The target is a RelE/ParE family toxin from the bacterial family Eggerthellaceae, the toxin half of a type II toxin-antitoxin system. In such systems, a stable toxin is held in check by a partner antitoxin. The chain used here may be a single domain of the full protein.

Target sequence: MASDCVVLESAREEVEGIVEYLLAVSDGPSAARSFLDSFEALLREIAANPSLHALSRLPEIAALGYRAAFMGRYAVLYFERDGRVFVAHVFHQRRDYARLV

The site lies mainly on two helices. One contributes Arg12, Val15, Glu16, Val19, Glu20 and Leu23; the other contributes Ala32, Arg33, Leu36, Asp37, Phe39 and Glu40. Val7, on a strand, and Met1 and Ala2, in a loop, sit at the edge. It is a mixed surface, with greasy patches framed by acidic and basic side chains.

The binder is a nanobody, a single antibody domain that grips its target with three loops: CDR1, CDR2 and CDR3. Its residues are numbered sequentially along the chain.

Starting binder: QVQLVESGGSLVQPGGSLRLSCAASGRTFSTKPIGWFRQAPGKEREFVAAISRLTGSTNYADSAKGRFTLSRDNTKNTVYLQMNSLKPDDTAVYYCAASRSYLTYDEEEDYGYWGQGTQVTVSS

Modelled complex:
Amino acid sequence: MASDCVVLESAREEVEGIVEYLLAVSDGPSAARSFLDSFEALLREIAANPSLHALSRLPEIAALGYRAAFMGRYAVLYFERDGRVFVAHVFHQRRDYARLV
Amino acid sequence: QVQLVESGGSLVQPGGSLRLSCAASGRTFSTKPIGWFRQAPGKEREFVAAISRLTGSTNYADSAKGRFTLSRDNTKNTVYLQMNSLKPDDTAVYYCAASRSYLTYDEEEDYGYWGQGTQVTVSS
């Protein structure tokens, strides 16, 4: 994978928790596989075009330069710095975005 | 408990082929990635290749690209490393390991469970 995306530890931990949850509540692995496939596709997309998604609608998060991309019911927060993309958070939309910043 | 058992290591001639197997037992990690590492005498253990059992995504070290191929049989909880065009530099003990993470599995530090190793020797 030739991605310049950096997945920060906070986002890695969130992805791990989402995968564990989906494996626990679903019949078989298909939901967890689909989530990871979508996440990896999003990483390629934003690595190729970091400005593809708008700044976050939450003012404090937008002021930090965070953009929000959505994958079904999940939100991915990322920013660009020094020509590199950093993925900072991945969370379910029913969770309060502000609590993660 | 998780146990990983490597098999298939052998003596082969340069240019030959060999297929290694990593059989996993235990109920709790059927979907975590499996990696292969190797250690030649007097050298540090190095990453060879890894496969996500959940997505099928693979990652290969530069030394393995084009010659080694990972595959999986999830019904047997087994990962295979097909090694072609073997060279004397491939001589090593090969270890399979299971990652602690669904997302990160290309560094030794990502792995928490290790097999005991199988010897591969490439010599004329």

In the starting model, the binder's Leu54 and Thr55, both in CDR2, cover the second helix. Leu54 rests against the target's Ala32, Arg33 and Leu36, and its backbone hydrogen bonds to Arg33; Thr55 touches Leu36. In CDR3, Ser101 hydrogen bonds to Glu16. Tyr102 lies against Glu16, Val19, Glu20 and Leu23, with hydrogen bonds to Glu20 and, through its backbone, to Glu16. Leu103 nestles among Arg12, Val15 and Phe39. Structures and binding effects alike are computed, not measured, and any of them could be wrong.

The first trial is S101H, in CDR3. The old serine hydrogen bonds to the target's Glu16. The mutation is predicted to be beneficial, and it enters the working design. His101 now hydrogen bonds to Arg12 instead, while neighbouring Leu103 also reaches Val7. Histidine's larger side chain probably helps it span to a different partner.

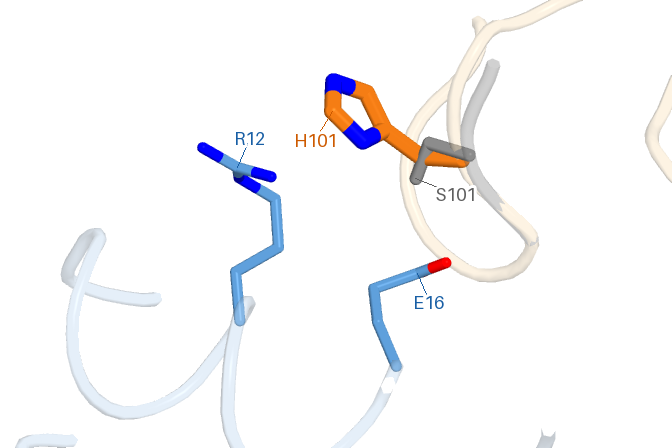
S101H beside the target's Arg12 and Glu16, with the old side chain in gray, the new one in orange and the target's residues in blue. Dashes in these pictures mark polar contacts in a single prediction; the text goes by what most predictions agree on, which may be fewer bonds.

The next trial is K32R, in CDR1. Lys32 makes only slight contact with the target's Glu20. The variant is expected to be a much weaker binder, so lysine stays. The model no longer settles on a reliable placement for the binder, leaving no new contacts to interpret. Both residues are positively charged, so the contacts do not explain so large a drop.

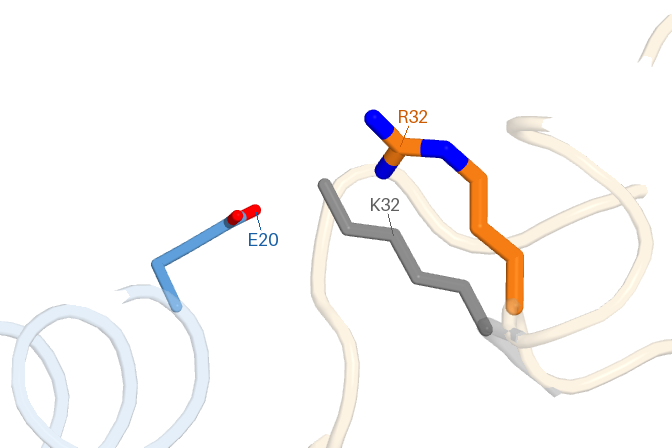
K32R laid onto the earlier design's pose, near the target's Glu20.

Now three mutations arrive together: L54I+S57Y+L103P. Leu54 covers the target's Ala32 and Arg33, Ser57 grazes Glu40, and Leu103 sits against Val7, Val15 and Phe39 while its backbone hydrogen bonds to Glu16. The combination is predicted to bind far worse and is dropped. No dependable pose emerges. Proline restricts the backbone, which may disturb the loop at position 103, but the trial cannot separate the three changes.

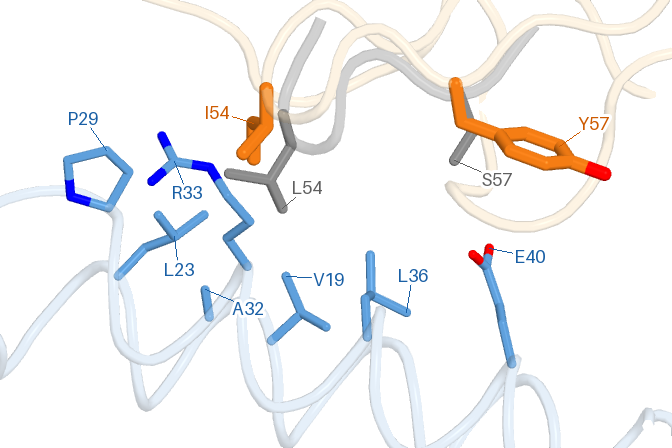
L54I and S57Y laid onto the earlier design's pose, with the target's Val19, Leu23, Pro29, Ala32, Arg33, Leu36 and Glu40.

L54M+T55S changes two neighbours in CDR2. Leu54 still holds Ala32 and Arg33, and Thr55 rests on Leu36. Together the mutations are predicted to be severely damaging, and the working design is unchanged. The interface cannot be modelled with confidence. Serine is smaller than threonine and offers less greasy surface to Leu36, a possible contribution, though methionine could equally be at fault.

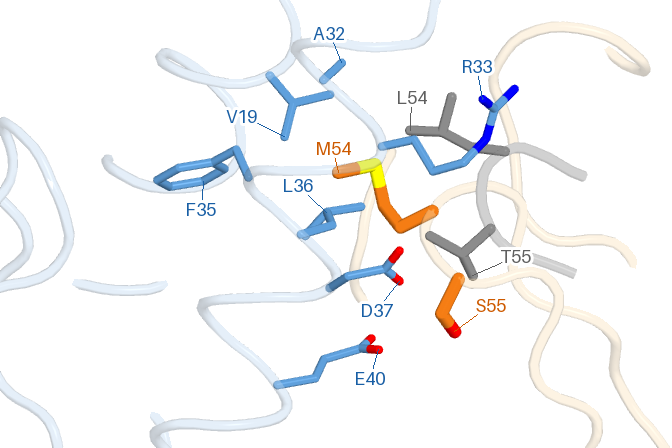
L54M and T55S laid onto the earlier design's pose, with the target's Val19, Ala32, Arg33, Phe35, Leu36, Asp37 and Glu40.

The following trial is T55S+H101S+Y102P. It alters the threonine on Leu36, the histidine bonded to Arg12, and the tyrosine that lies along Glu16, Val19, Glu20 and Leu23. This variant is expected to be a far weaker binder and goes no further. Its placement on the target is uncertain. Proline removes the aromatic ring at position 102, a plausible loss, but one entangled here with two others.

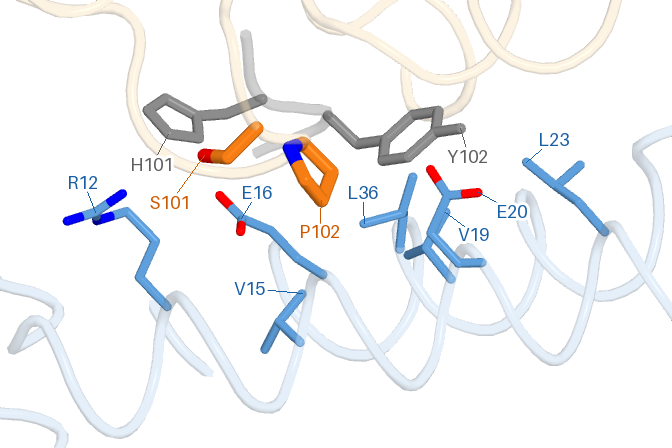
Y102P and H101S, with the target's Arg12, Val15, Glu16, Val19, Glu20, Leu23 and Leu36.

L54V+S57D+L103F returns to three positions already described: Leu54 on Ala32 and Arg33, Ser57 at the fringe by Glu40, and Leu103 among Val7, Val15 and Phe39. The set is predicted to be strongly deleterious, so all three original residues remain. The model again gives no trustworthy contacts. Asp57 would bring a negative charge towards the target's own negative Glu40, which may be unfavourable, but its share of the effect is unknown.

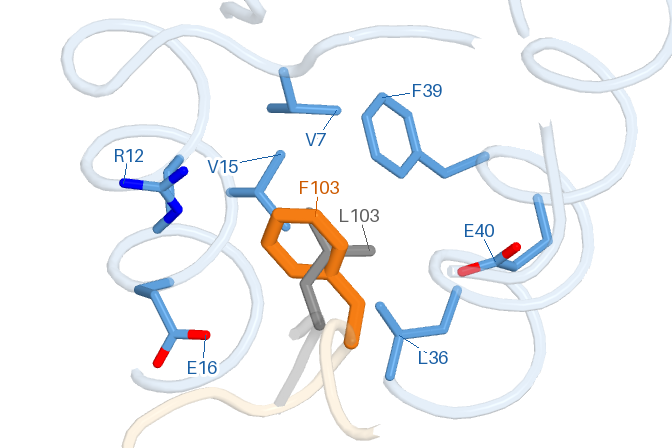
L103F, with the target's Val7, Arg12, Val15, Glu16, Leu36, Phe39 and Glu40.

The same positions take different side chains in L54Y+S57R+L103S. The old contacts are again those of Leu54 with Ala32 and Arg33, Ser57 with Glu40, and Leu103 with its greasy neighbours. The outcome is predicted to be much worse binding, and the trio is set aside. The pose is unreliable. Serine at position 103 gives up leucine's hydrophobic bulk, which could matter beside Val7, Val15 and Phe39, though nothing here isolates it.

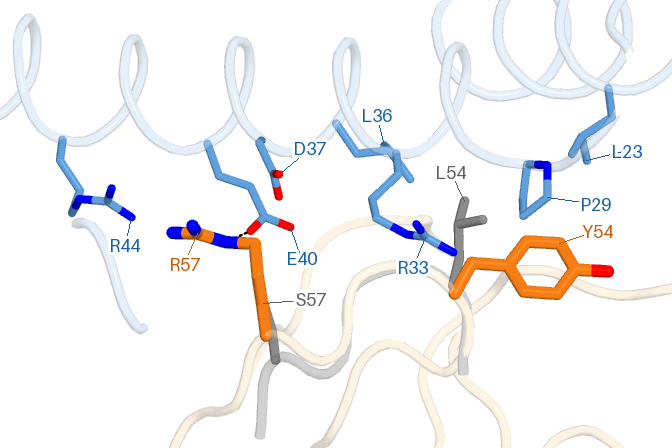
L54Y and S57R, with the target's Leu23, Pro29, Arg33, Leu36, Asp37, Glu40 and Arg44.

Y102P now stands alone. Tyr102 lies against Glu16, Val19, Glu20 and Leu23, hydrogen bonding to Glu20 and, through its backbone, to Glu16. On its own, the mutation is predicted to be highly damaging, and tyrosine is kept. The model cannot place the variant convincingly. The likely reason is that proline has no aromatic ring with which to cover this part of the helix.

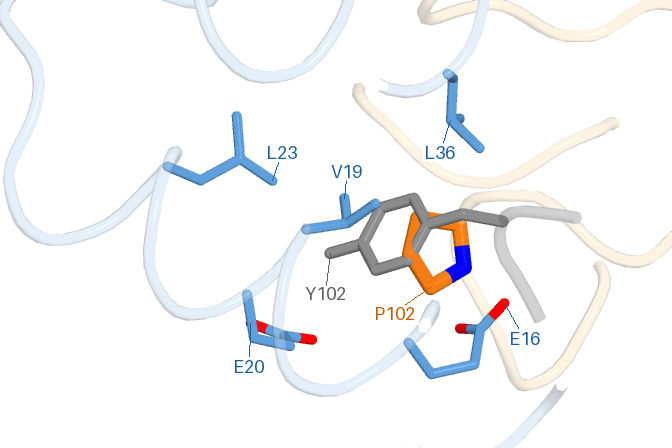
Y102P laid onto the earlier design's pose, with the target's Glu16, Val19, Glu20, Leu23 and Leu36.

H101S+Y102R pairs a return to serine at position 101 with arginine in place of the tyrosine. His101 hydrogen bonds to Arg12; Tyr102 makes the broad contact just described. The pair is expected to bind far more weakly and is not adopted. No firm interface can be read from the model. Arginine's positive charge might seem suited to Glu16 and Glu20, but it lacks the aromatic surface that tyrosine lays against Val19 and Leu23.

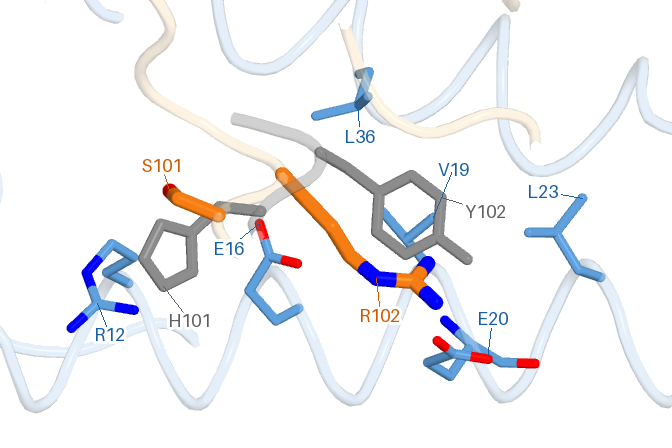
Y102R and H101S laid onto the earlier design's pose, with the target's Arg12, Glu16, Val19, Glu20, Leu23 and Leu36.

The next trial is T55S+R100N+Y102F. Thr55 rests on Leu36, Arg100 only skims Glu16, and Tyr102 keeps its familiar place on the first helix. The combination is predicted to be very deleterious, and the working design stands. Once more, the binding pose is in doubt. Phenylalanine lacks tyrosine's hydroxyl but keeps the aromatic ring, and nothing separates its effect from those of the other two mutations.

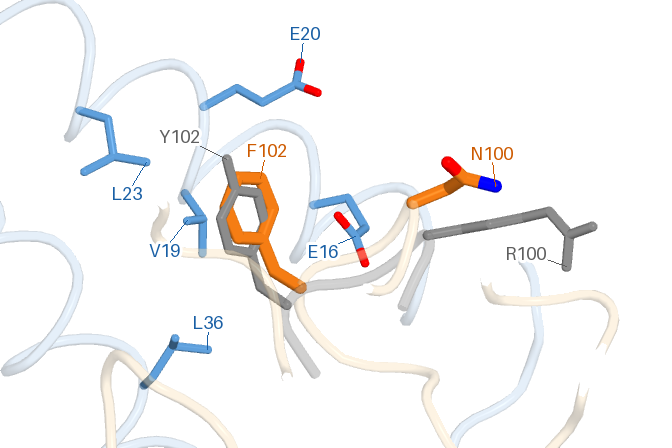
Y102F and R100N, with the target's Glu16, Val19, Glu20, Leu23 and Leu36.

Y102H is a single mutation at the same tyrosine, with the same old contacts on Glu16, Val19, Glu20 and Leu23. It is predicted to bind far worse, so Tyr102 remains. The variant has no well-defined pose. Histidine is aromatic too, but its ring is smaller and more polar, which probably suits Val19 and Leu23 less well.

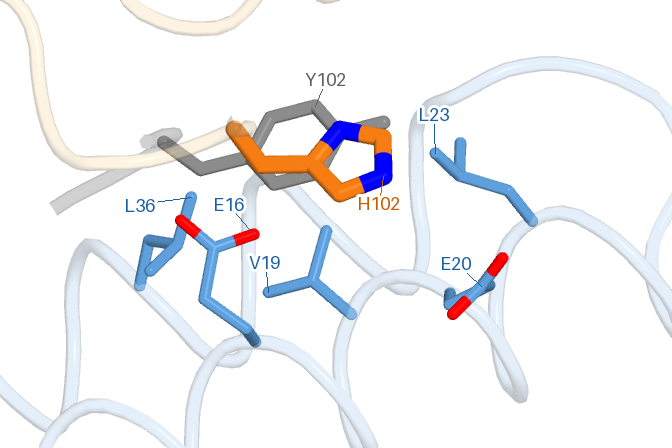
Y102H, with the target's Glu16, Val19, Glu20, Leu23 and Leu36.

L54W tests CDR2 with one change. Leu54 lies on the target's Ala32 and Arg33, with a backbone hydrogen bond to Arg33. The mutation is expected to weaken binding greatly and is not carried forward. The model loses its assurance about where the binder sits. Tryptophan is hydrophobic like leucine but much larger, so it may simply be too bulky for the space.

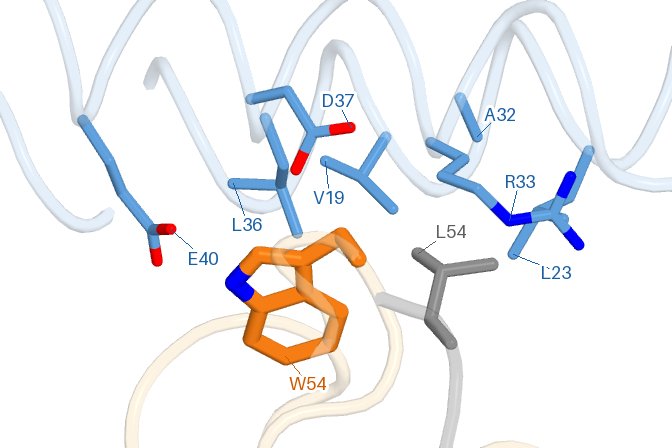
L54W laid onto the earlier design's pose, with the target's Val19, Leu23, Ala32, Arg33, Leu36, Asp37 and Glu40.

L54E+R100H+Y102K changes both main anchors, Leu54 on the second helix and Tyr102 on the first, along with Arg100, which brushes Glu16. The outcome is predicted to be heavily damaging, and none of the three is kept. The contacts cannot be modelled reliably. Charged side chains replace a greasy one and an aromatic one, a likely poor trade for the hydrophobic parts of the site.

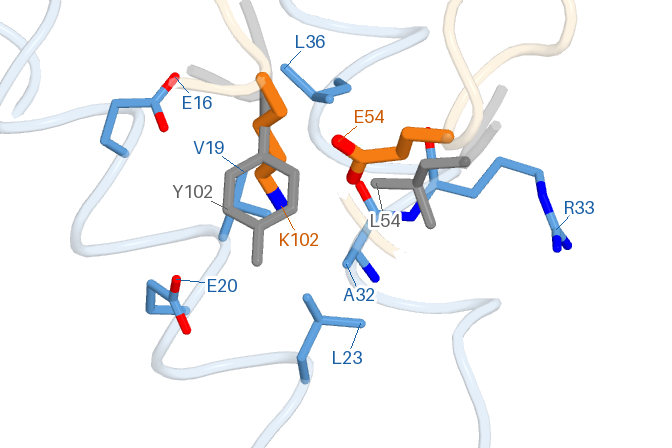
Y102K and L54E laid onto the earlier design's pose, with the target's Glu16, Val19, Glu20, Leu23, Ala32, Arg33 and Leu36.

T55V+D110N joins a contact position to a distant one. Thr55 rests on Leu36, while Asp110, in CDR3, has no steady contact with the target. The pair is predicted to be advantageous and becomes part of the working design. Val55 now lies against Arg33, Leu36 and Asp37; Asn110 still touches nothing steadily, and Leu103 leaves Val15. Valine's more hydrophobic side chain may suit Leu36, but the two mutations are not separated.

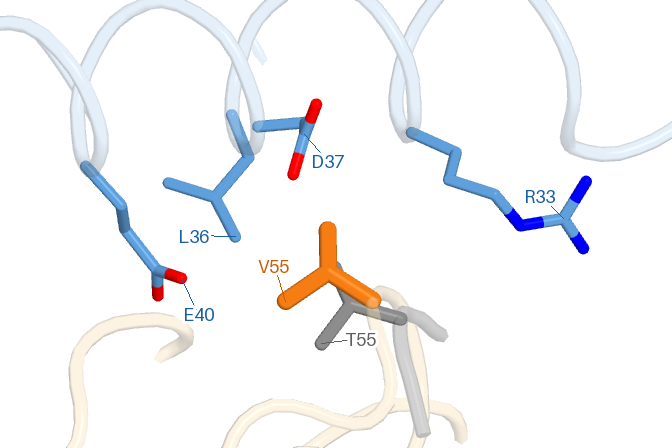
T55V, with the target's Arg33, Leu36, Asp37 and Glu40.

Y102F+T104W+Y105S reshapes CDR3. Tyr102 has its established contacts, including the hydrogen bond to Glu20; Thr104 grazes Met1 and Ala2; Tyr105 lies on Arg12. Together they are expected to make a stronger binder, and all three are kept. Phe102 gives up Glu20 but stays on Glu16, Val19 and Leu23, and its backbone bond to Glu16 persists. The backbones of Trp104 and Leu103 both hydrogen bond to Arg12, Lys32 forms a salt bridge with Glu16, and Ser105 barely meets Arg12. Leu54 no longer reaches Leu36. The added polar contacts may outweigh what is lost, though no single mutation can take the credit.

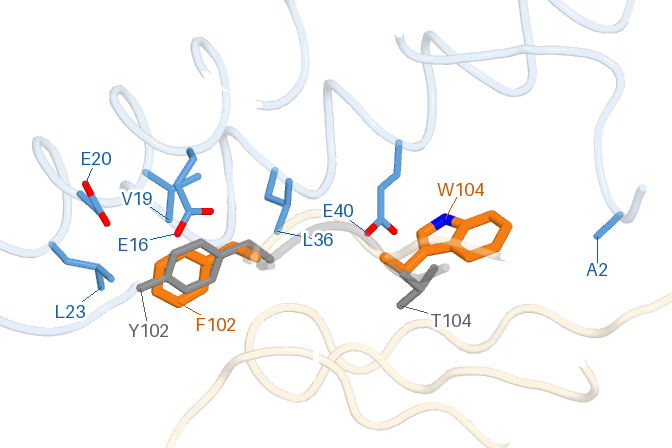
Y102F and T104W, with the target's Ala2, Glu16, Val19, Glu20, Leu23, Leu36 and Glu40.

V55T+T58K revisits CDR2. Val55 touches Leu36 and Asp37, and Thr58 has no steady partner. The pair is predicted to be neutral, and the working design keeps Val55 and Thr58. Thr55 rests on Arg33, Leu36 and Asp37, while Lys58 finds no steady contact. Threonine and valine are similar in size, which may be why the exchange is tolerated.

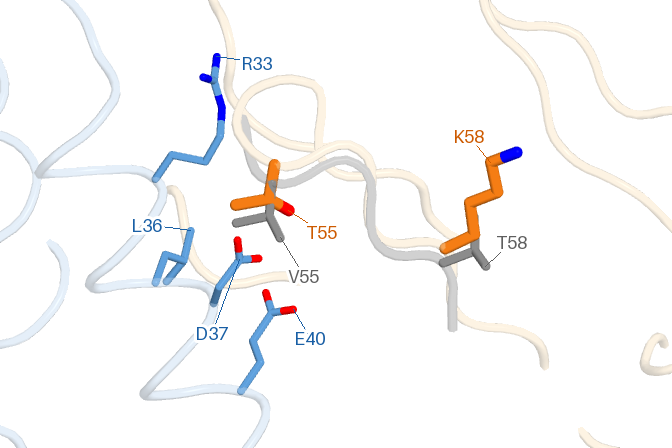
V55T and T58K, with the target's Arg33, Leu36, Asp37 and Glu40.

S57G is a single change. In the current model, Ser57 hydrogen bonds to the target's Glu40. The mutation is predicted to be deleterious, so serine stays. Gly57 makes no steady contact, although Leu103 now touches Glu40. Glycine has no side chain with which to replace the lost hydrogen bond, the most direct explanation.

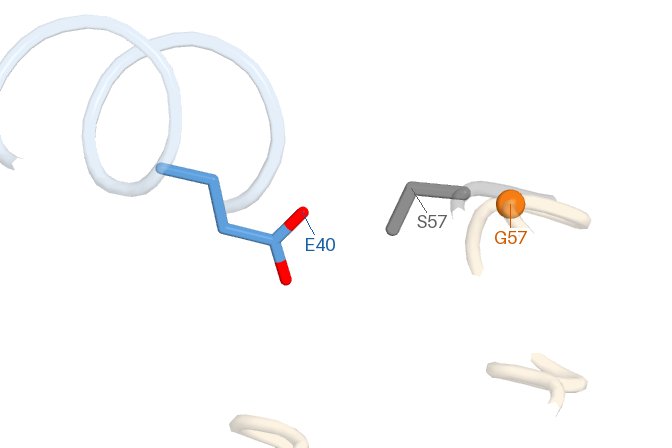
S57G beside the target's Glu40.

K32R+R53W+V55T spans CDR1 and CDR2. Lys32 forms a salt bridge with Glu16, Arg53 has no steady contact, and Val55 rests on Leu36 and Asp37. The trio is expected to be a weaker binder and is left out. Yet Arg32 keeps the salt bridge, Thr55 keeps both neighbours, and Trp53 remains without a steady partner. The contacts do not explain the decline.

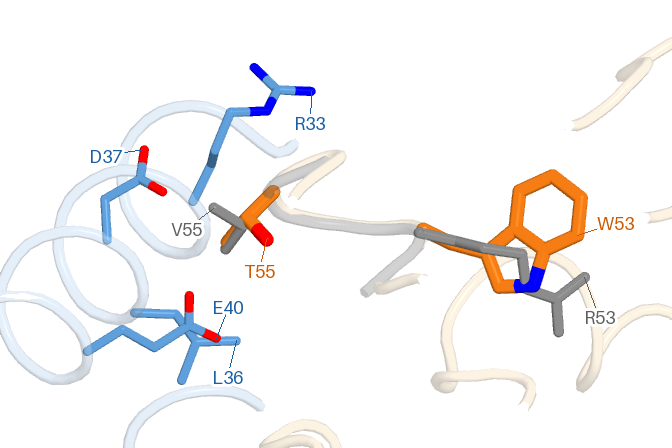
V55T and R53W, with the target's Arg33, Leu36, Asp37 and Glu40.

V55T+H101S+F102Y restores residues seen earlier. Val55 touches Leu36 and Asp37, His101 lies on Arg12 and Glu16, and Phe102 covers Glu16, Val19 and Leu23. The combination is predicted to bind worse, and the working design is retained. Tyr102 regains its hydrogen bond to Glu20 and Ser101 gains one to Glu16, but the backbone bonds from Leu103 and Trp104 to Arg12 disappear. Losing those bonds may cost more than the new ones return.

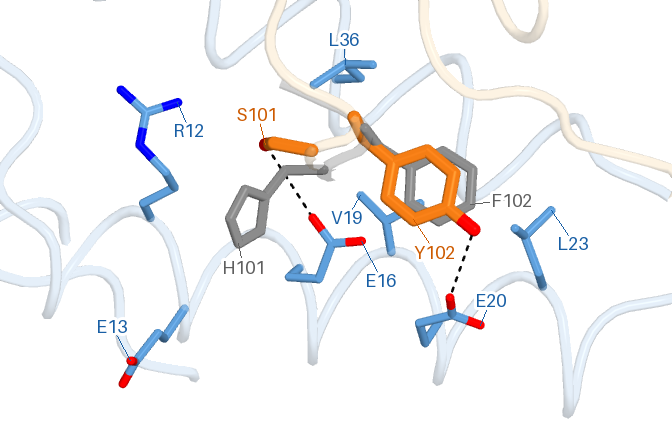
F102Y and H101S, with the target's Arg12, Glu13, Glu16, Val19, Glu20, Leu23 and Leu36.

The best design overall is the one completed by Y102F+T104W+Y105S. Relative to the start, it carries T55V+S101H+Y102F+T104W+Y105S+D110N. It is expected to be a much stronger binder than the starting design, and its interface is modelled with confidence.

Final binder: QVQLVESGGSLVQPGGSLRLSCAASGRTFSTKPIGWFRQAPGKEREFVAAISRLVGSTNYADSAKGRFTLSRDNTKNTVYLQMNSLKPDDTAVYYCAASRHFLWSDEEENYGYWGQGTQVTVSS

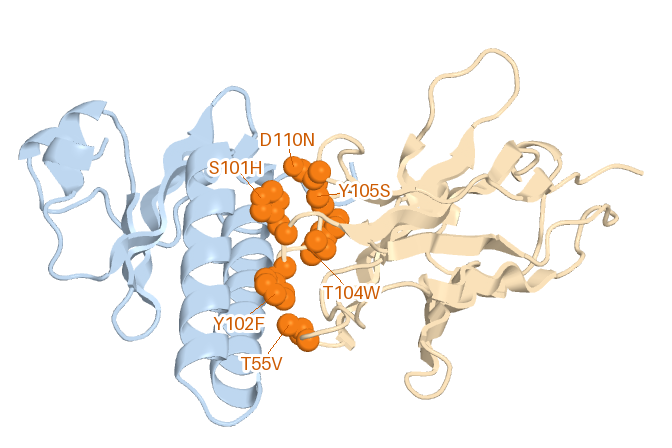
The whole final complex, with the target in pale blue, the binder in pale orange and the side chains that differ from the start as orange spheres.

What does this target want from a binder? The predictions favor a large, greasy aromatic at position 102, lying along Glu16, Val19 and Leu23. Tyrosine and phenylalanine both appear in working designs, though phenylalanine also features in one failed combination. Proline and histidine are each predicted to be very damaging alone, while arginine and lysine fail in company.

Position 54 favors leucine against Ala32 and Arg33. Tryptophan alone is predicted to be highly damaging, and every other replacement fails alongside further mutations. Leucine at position 103 also belongs to every working design, filling the space near Val7 and Phe39, but its replacements were never tested alone.

Around the edges, valine or threonine seems acceptable at position 55, whereas serine appears only in failed combinations. Serine at position 57 is worth keeping for Glu40, since glycine alone is predicted to weaken binding. Lysine at position 32 looks safer than arginine, even though both can pair with Glu16. Histidine at position 101 is favored over the original serine, at least in the starting context. Tryptophan at position 104 belongs to the best design, but its own contribution remains unresolved.

The broad advice is to keep hydrophobic side chains of the right size over the greasy patches, use polar and charged partners at the rim, and avoid trading the central anchors for charge, proline or excess bulk.